Side-chain swaps in a minibinder for a DUF2313 protein

The target is a DUF2313 domain-containing protein from Lactonifactor, and the sequence here may be just one domain of it.

Target sequence: MAITIVQRQKLLQQVERVLHVPGNFTKEILEMALVLDCAMEKEELEDTVIELVKTLKGHGQVFRNVRLNVLWWKADGRVESTVAAMPRLMMSAFYQGFEPVKEKKTLEKLAGYLKMYYARSKLIIVVTNGEYEIRDQDQAKRNGEPFLKRKFLLWRKREVYNYRETLLLE

Starting binder, 86 residues: MSFEELGDDVRQMLAEIRELERQGRFDQLRAAKRDLRVYLAMNGYGGATEAEFKARASQNPYLQEAYDLIKKQKGRNFAEALEIPQ

Co-folded model of the target and the binder:
Amino acid sequence: MAITIVQRQKLLQQVERVLHVPGNFTKEILEMALVLDCAMEKEELEDTVIELVKTLKGHGQVFRNVRLNVLWWKADGRVESTVAAMPRLMMSAFYQGFEPVKEKKTLEKLAGYLKMYYARSKLIIVVTNGEYEIRDQDQAKRNGEPFLKRKFLLWRKREVYNYRETLLLE
Amino acid sequence: MSFEELGDDVRQMLAEIRELERQGRFDQLRAAKRDLRVYLAMNGYGGATEAEFKARASQNPYLQEAYDLIKKQKGRNFAEALEIPQ
């Protein structure tokens, strides 16, 4: 059940595509947000995030200097934000206080929140098992306009989707 | 893991520690400091004496900062801080 070579290559290809911004990026701290869908069970979330972070750290120099915001997506339209060093997410102790929250959440409100408060992030990855909803397709499209092909990746069941692809997953 | 890669990881962990101090989030700060020590133990310095770690730390400014932090926190008990977790 580990990530396959093909899945890893697709993930890293999409990460490179999102991060290739002219000039400025290679000399600056990478501003990154990691949105964690708290509807996932603890072991599933932990294993998924550890696998993801190990994959990114193995990718190359861009992940050697990251300012990471971990966004615990517990409620519709809201996250709980913490700053965490990326290496800490590989440690099981990081997850010991986690309890799943089974609350209905919508992508369109998350996208609105991210647009409002995390526009500075160069890379946003949403880790999810797909239990969120899209209740208003037009609102999801409007709220995610900055993200359609840039910044946003969904990591769901070891498959990567940009925002446009995410809107089509229904 | 290379010495340079470990130094980069430690830099990031120290930056988190500094931010948590600024925010006054003491439970998270305590956890972040513990995790730094465990990370060092698991990535080459488990069971190292203080002298062994200090000698290597002099070769990387972030490891030197980690040494200073652990020494301030643990004092005479420095070696216990780098014991490999069970």
């Amino acid at each position: 059940m580990a990530i396959t070579i093909v899945q890893r290559q697709k993930l890293l290809q999409q990460v490179e595509r999102v991060l290739h911004v002219p000039g400025n990026f290679t000399k600056e701290i990478l501003e990154m947000a990691l949105v964690l869908d708290c509807a996932m069970e603890k072991e599933e979330l932990e294993d998924t995030v550890i696998e993801l972070v190990k994959t990114l750290k193995g990718h190359g120099q861009v992940f050697r200097n990251v300012r990471l915001n971990v966004l615990w997506w517990k409620a519709d339209g809201r996250v709980e934000s913490t700053v965490a060093a990326m290496p800490r997410l590989m440690m099981s102790a990081f997850y010991q206080g986690f309890e799943p929250v089974k609350e209905k959440k919508t992508l369109e409100k998350l996208a609105g929140y991210l647009k409002m408060y995390y526009a500075r992030s160069k890379l946003i990855i949403v880790v999810t098992n797909g239990e969120y909803e899209i209740r208003d397709q037009d609102q999801a499209k409007r709220n995610g306009e900055p993200f359609l092909k840039r910044k946003f990746l969904l990591w769901r069941k070891r498959e990567v989707y940009n925002y446009r692809e995410t809107l089509l997953l229904e | 893991m290379s010495f340079e890669e470990l130094g980069d990881d430690v830099r990031q962990m120290l930056a988190e520690i500094r931010e948590l101090e600024r925010q006054g989030r003491f439970d998270q700060l305590r956890a972040a400091k513990r995790d730094l020590r465990v990370y060092l133990a698991m990535n080459g310095y488990g069971g190292a004496t203080e002298a062994e770690f200090k000698a290597r730390a002099s070769q990387n400014p972030y490891l030197q900062e980690a040494y200073d932090l652990i020494k301030k926190q643990k004092g005479r008990n420095f070696a216990e801080a780098l014991e490999i977790p069970q």

The target's site spans helices, strands and loops. It combines positive side chains (Lys57, Arg64, Arg67, Arg88) with nonpolar ones (Val83, Ala84, Ala85, Pro87, Met91, Ala93), and the binder meets it with its first two helices. All structures and binding effects here come from computer prediction, and none is measured. Each mutant is made from, and compared with, the best design so far, called the baseline.

1. Problem: Is it true that E4R would leave binding unaffected? Solution: No, predicted binding drops. Glu4, in the binder's first helix, rests against target Arg64 and forms a salt bridge with it. Arginine puts positive charge beside positive charge, a likely cause of the loss. Binder Arg11 also stops packing against target Asn65. Glu4 stays.

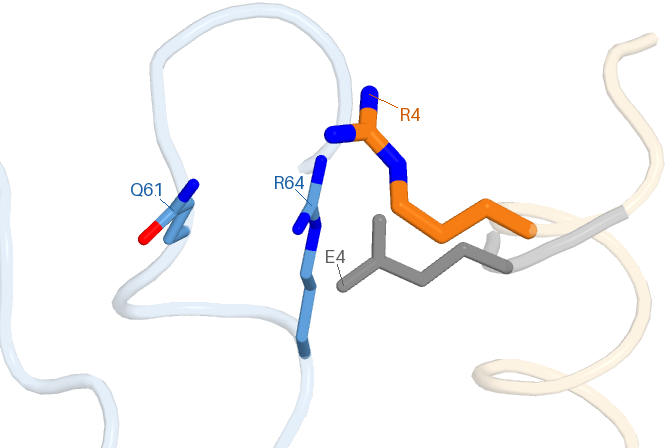
E4R near target Gln61 and Arg64, with the old side chain gray, the new one orange and target residues blue. Each close-up shows one of several predicted models, with close polar atoms joined by dashes; the text follows the consensus of the predictions, so the two can differ.

2. Problem: Is the R11N mutant worse at binding than the baseline? Solution: No, it is predicted to be better. Arg11, in the first helix, hydrogen-bonds to the target's Arg64 backbone and to Asn65, which it also leans on. The shorter asparagine makes no lasting contact, so the contacts do not explain the gain. R11N joins the baseline.

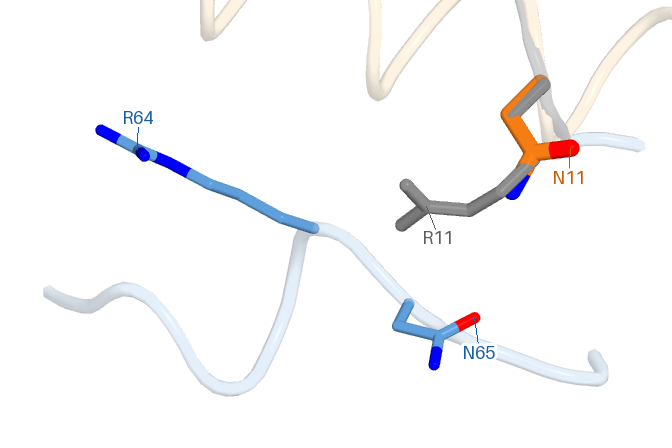
R11N with target Arg64 and Asn65.

3. Problem: Is A32I a gain, a loss or a wash? Solution: A predicted loss. Ala32, in the second helix, only grazes target Arg88, while isoleucine presses against it. The branched, oily group may crowd a charged side chain that has salt bridges to maintain. Ala32 stays.

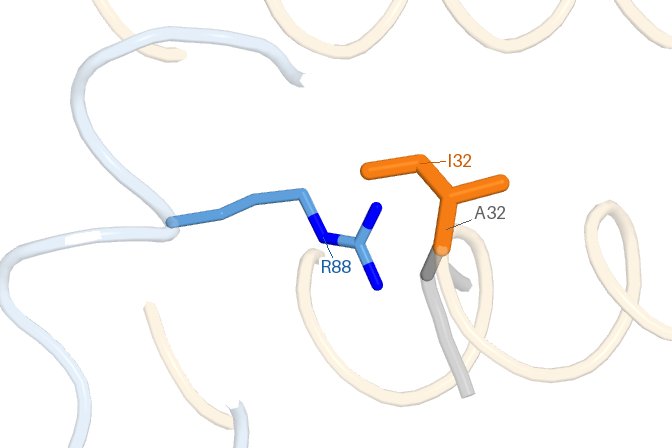
A32I with target Arg88.

4. Problem: How would D8Q change the interaction with the target? Solution: It is expected to weaken it. Asp8, in the first helix, forms a salt bridge with target Arg64. Neutral glutamine still lies against that arginine but cannot pair with its charge, which suggests that the acid matters. Asp8 stays.

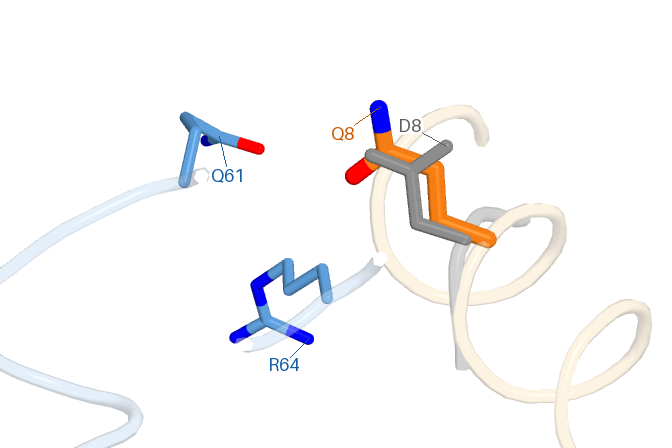
D8Q with target Gln61 and Arg64.

5. Problem: Does E16P reduce binding? Solution: Yes, predicted binding falls sharply. Glu16, in the first helix, touches target Ala84, Ala85 and Arg88, with a hydrogen bond to the Ala85 backbone and a salt bridge to Arg88. The mutant cannot be placed reliably on the target. Proline lacks the backbone NH that a helix needs and probably distorts this one. The swap is discarded.

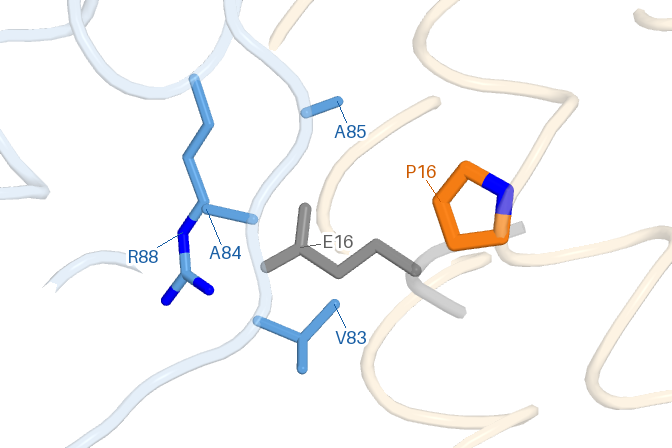
E16P with target Val83, Ala84, Ala85 and Arg88.

6. Problem: What does E16D do to the strength of the complex? Solution: It weakens it greatly in the model. Aspartate keeps glutamate's hydrogen bond and salt bridge, but its packing shifts from target Arg88 toward Val83. Binder Gln12 loses its bond to the target's Arg64 backbone and binder Met13 leaves target Ala85, although binder Arg25 gains a bond to the target's Ser81 backbone. Satisfying a shorter acid may pull the helix out of position. The baseline stands.

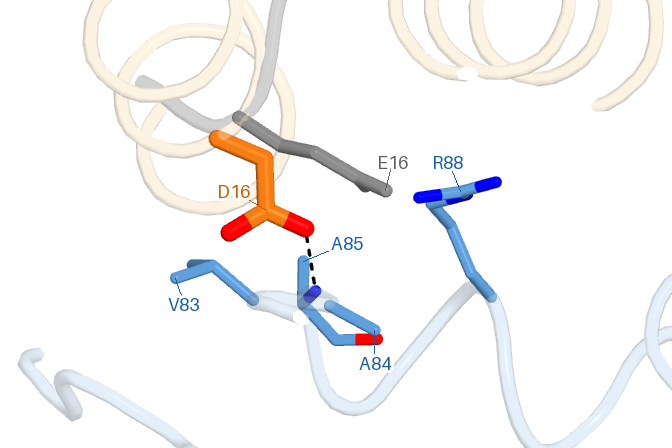
E16D with target Val83, Ala84, Ala85 and Arg88.

7. Problem: Is it true that D35E would leave binding unaffected? Solution: No, a large drop is predicted. Asp35, in the second helix, nestles against target Arg88 and Met91 and forms a salt bridge with Arg88. Glutamate touches both but loses the bridge, apparently because its extra carbon misplaces the charge. Asp35 stays.

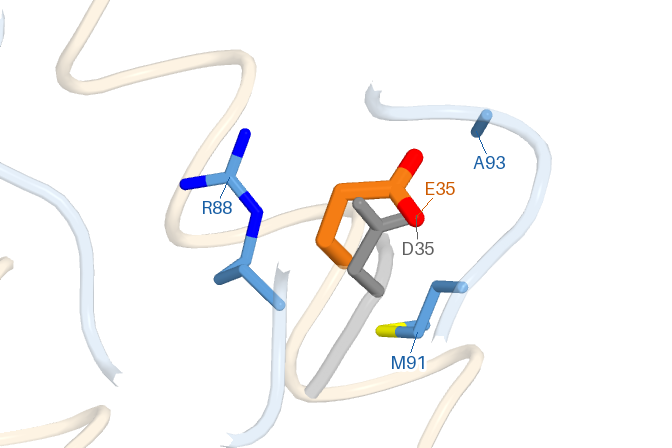
D35E with target Arg88, Met91 and Ala93.

8. Problem: Is the E16S mutant worse at binding than the baseline? Solution: No, its computed binding is better. Serine gives up glutamate's salt bridge and hydrogen bond and touches only target Ala84. Elsewhere, binder Leu20 reaches target Val83, binder Arg25 bonds to the target's Ser81 backbone, and binder Gln12 shifts from target Pro87 to Met86. A small, neutral side chain may let the helix settle on this nonpolar stretch without the demands of either acid. E16S joins the baseline.

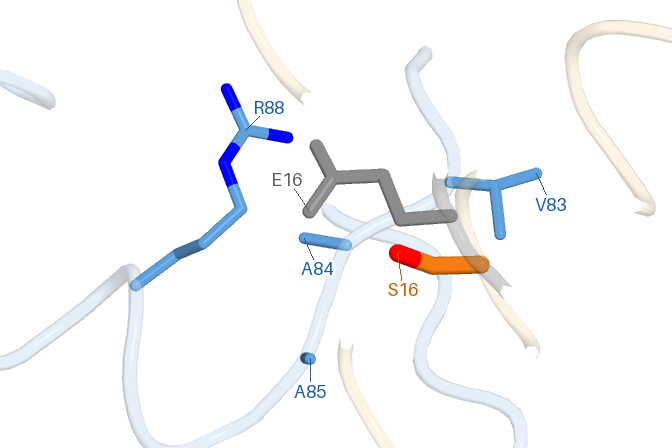
E16S with target Val83, Ala84, Ala85 and Arg88.

9. Problem: Is Y39L a gain, a loss or a wash? Solution: A loss, by prediction. Tyr39, in the second helix, covers target Pro87 and Met91, whereas leucine reaches only Met91. Aromatic rings stack well on proline, and that is probably what the mutant misses. Tyr39 stays.

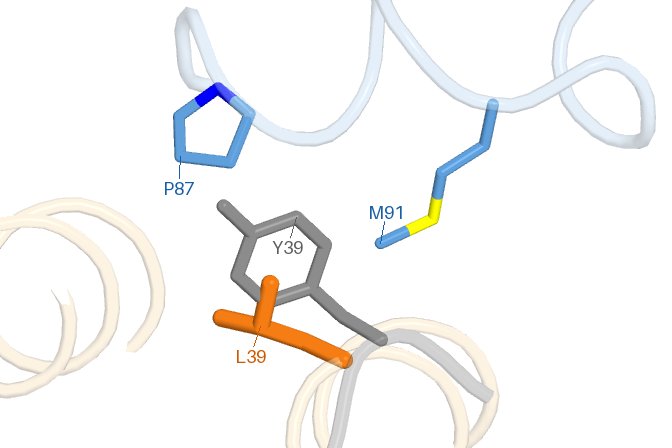
Y39L with target Pro87 and Met91.

10. Problem: How would A48I change the interaction? Solution: Predicted binding stays about the same. Position 48 lies in a binder loop where neither side chain keeps contact with the target, so the added bulk seems to have nothing to act on. Ala48 stays.

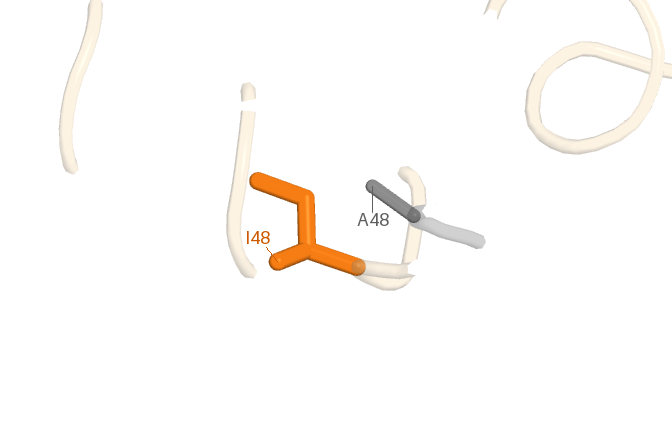
A48I, with no target residue near enough to draw.

11. Problem: Does Q12N reduce binding? Solution: Yes, modelled binding declines. Gln12, in the first helix, hydrogen-bonds to the target backbone at Phe63, Arg64 and Met86, and rests on Ala85 and Met86. Asparagine keeps only the Ala85 contact. It carries the same amide, but presumably falls short of those backbone groups. Gln12 stays.

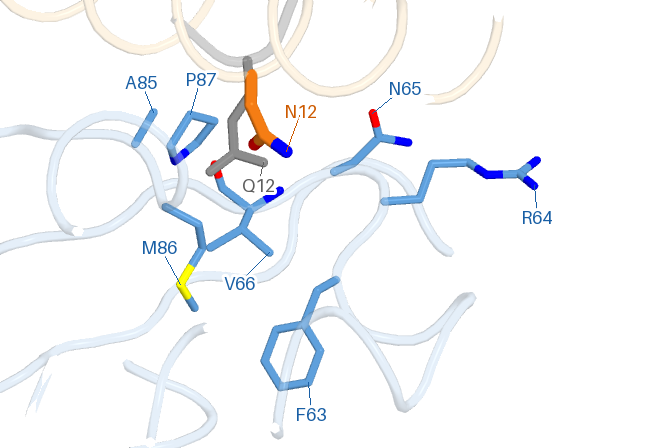
Q12N with target residues including Phe63, Arg64, Ala85 and Met86.

12. Problem: What does N11R+V38W do to the strength of the complex? Solution: It is predicted to strengthen it. The restored Arg11 bonds to the target's Arg64 backbone, which Asn11 does not. In the second helix, Val38 touches target Met91, while the larger tryptophan lies on Ala93. Binder Gln12 trades target Ala85 and Met86 for packing on Arg64 and Pro87, and binder Ser16 picks up Ala85. The broad ring may suit this nonpolar patch, but neither swap is tried alone on this baseline, so the credit belongs to the pair. Both are carried forward.

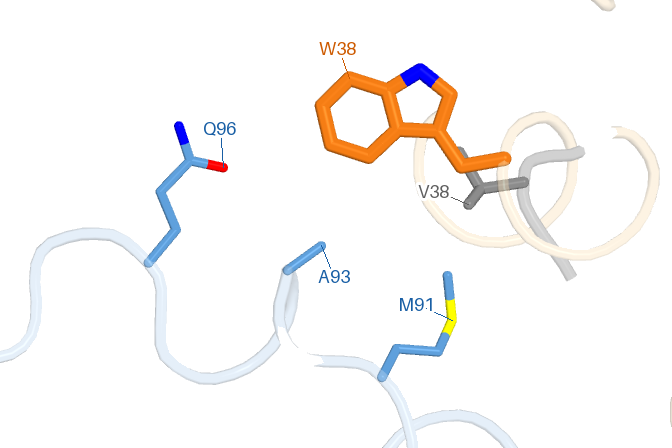
V38W with target Met91, Ala93 and Gln96.

13. Problem: Is it true that E19Q would leave binding unaffected? Solution: Yes, the prediction is essentially unchanged. Glu19, in the first helix, lies against target Arg67 and Val83, and glutamine does likewise. The salt bridge to Arg67 disappears, but binder Arg22 also ceases to sit near that like charge, so the effects may cancel. Glu19 stays.

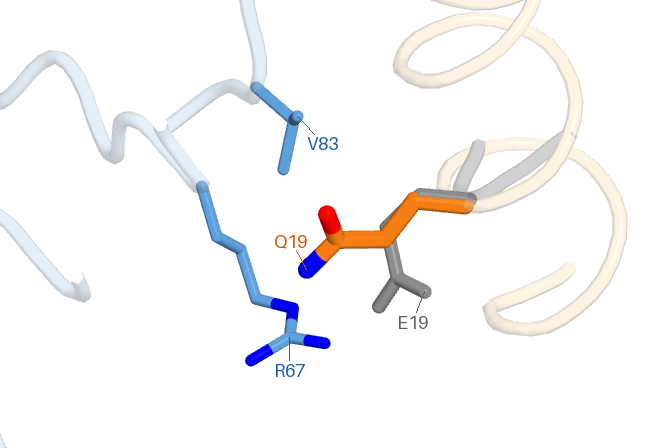
E19Q with target Arg67 and Val83.

14. Problem: Is the R11D mutant worse at binding than the baseline? Solution: Yes, far worse by prediction. Aspartate loses arginine's bond to the target's Arg64 backbone and holds no contact of its own. Binder Gln12 swaps its packing on target Arg64 and Pro87 for Ala85 and backbone bonds to Arg64 and Met86, while binder Ser16 leaves Ala85. Asparagine also lacks contacts here yet fares well in mutant 2, so the lost bond alone does not explain the drop. The negative charge may contribute. Arg11 stays.

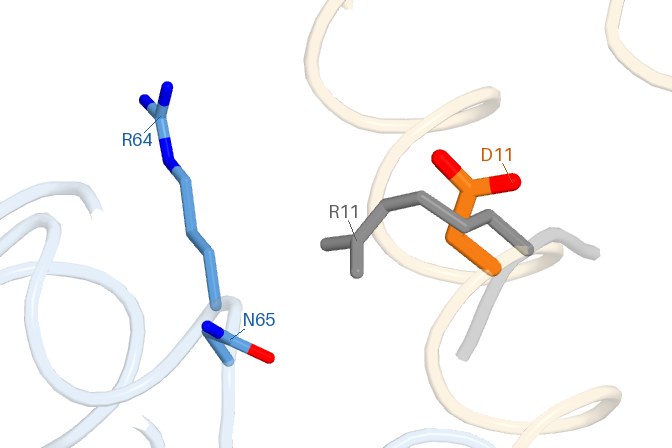
R11D with target Arg64 and Asn65.

15. Problem: Is L20Y+D35M a gain, a loss or a wash? Solution: A heavy predicted loss. In the baseline, first-helix Leu20 rests on target Val83 and Asp35 pairs with target Arg88. The mutant has no dependable modelled placement. Methionine cannot form the salt bridge, and tyrosine may be too bulky, but their effects cannot be separated. Both swaps are discarded.

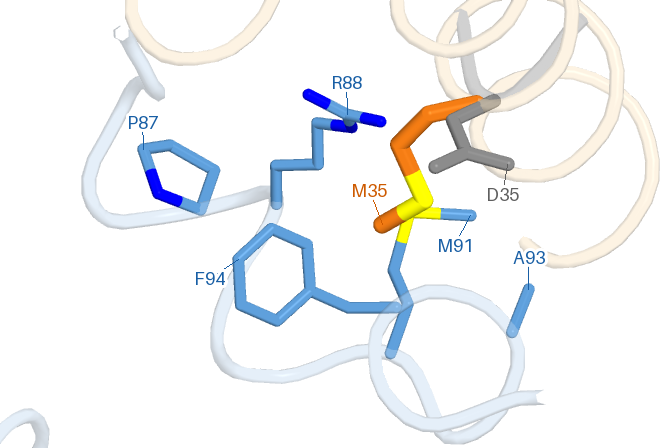
D35M, with the mutant overlaid on the baseline's pose, beside target residues including Arg88 and Met91.

The best design overall is mutant 12, which differs from the start by E16S+V38W, since position 11 has returned to arginine. It is predicted to bind far better than the start, with a confidently modelled interface.

Final binder: MSFEELGDDVRQMLASIRELERQGRFDQLRAAKRDLRWYLAMNGYGGATEAEFKARASQNPYLQEAYDLIKKQKGRNFAEALEIPQ

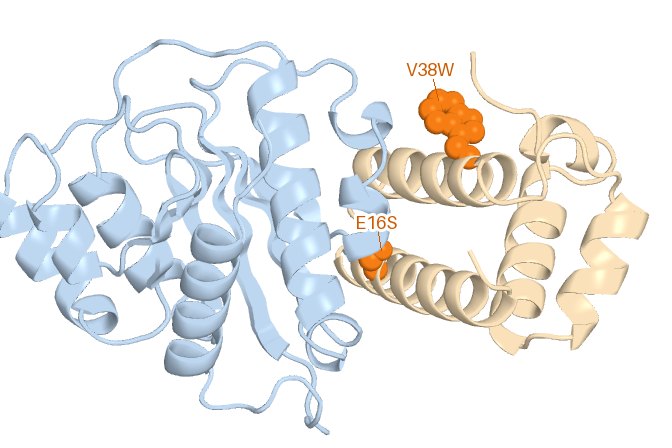
The final complex, with the target pale blue, the binder pale orange and the side chains that differ from the start as orange spheres.

For this target, the predictions favor well-placed acids facing its arginines: binder Asp8 at Arg64 and, with its short reach, Asp35 at Arg88. Binder Glu4 is preferred to arginine, while the charge at binder position 19 appears dispensable. The first helix does best with glutamine's length at 12 and a small, neutral serine at 16, against target Val83 to Ala85. The second favors aromatic Tyr39 over target Pro87 and Met91, and Trp38 on target Ala93, the latter tested only alongside Arg11. In the final model, binder Asp9 also pairs with target Lys57, Met13 and Leu20 add nonpolar packing, and Arg25 and Gln28 hydrogen-bond around target Ser81 and Thr82, though none is tested alone. The predictions argue against aspartate at binder position 11, proline or aspartate at 16, isoleucine at 32 and a longer acid at 35.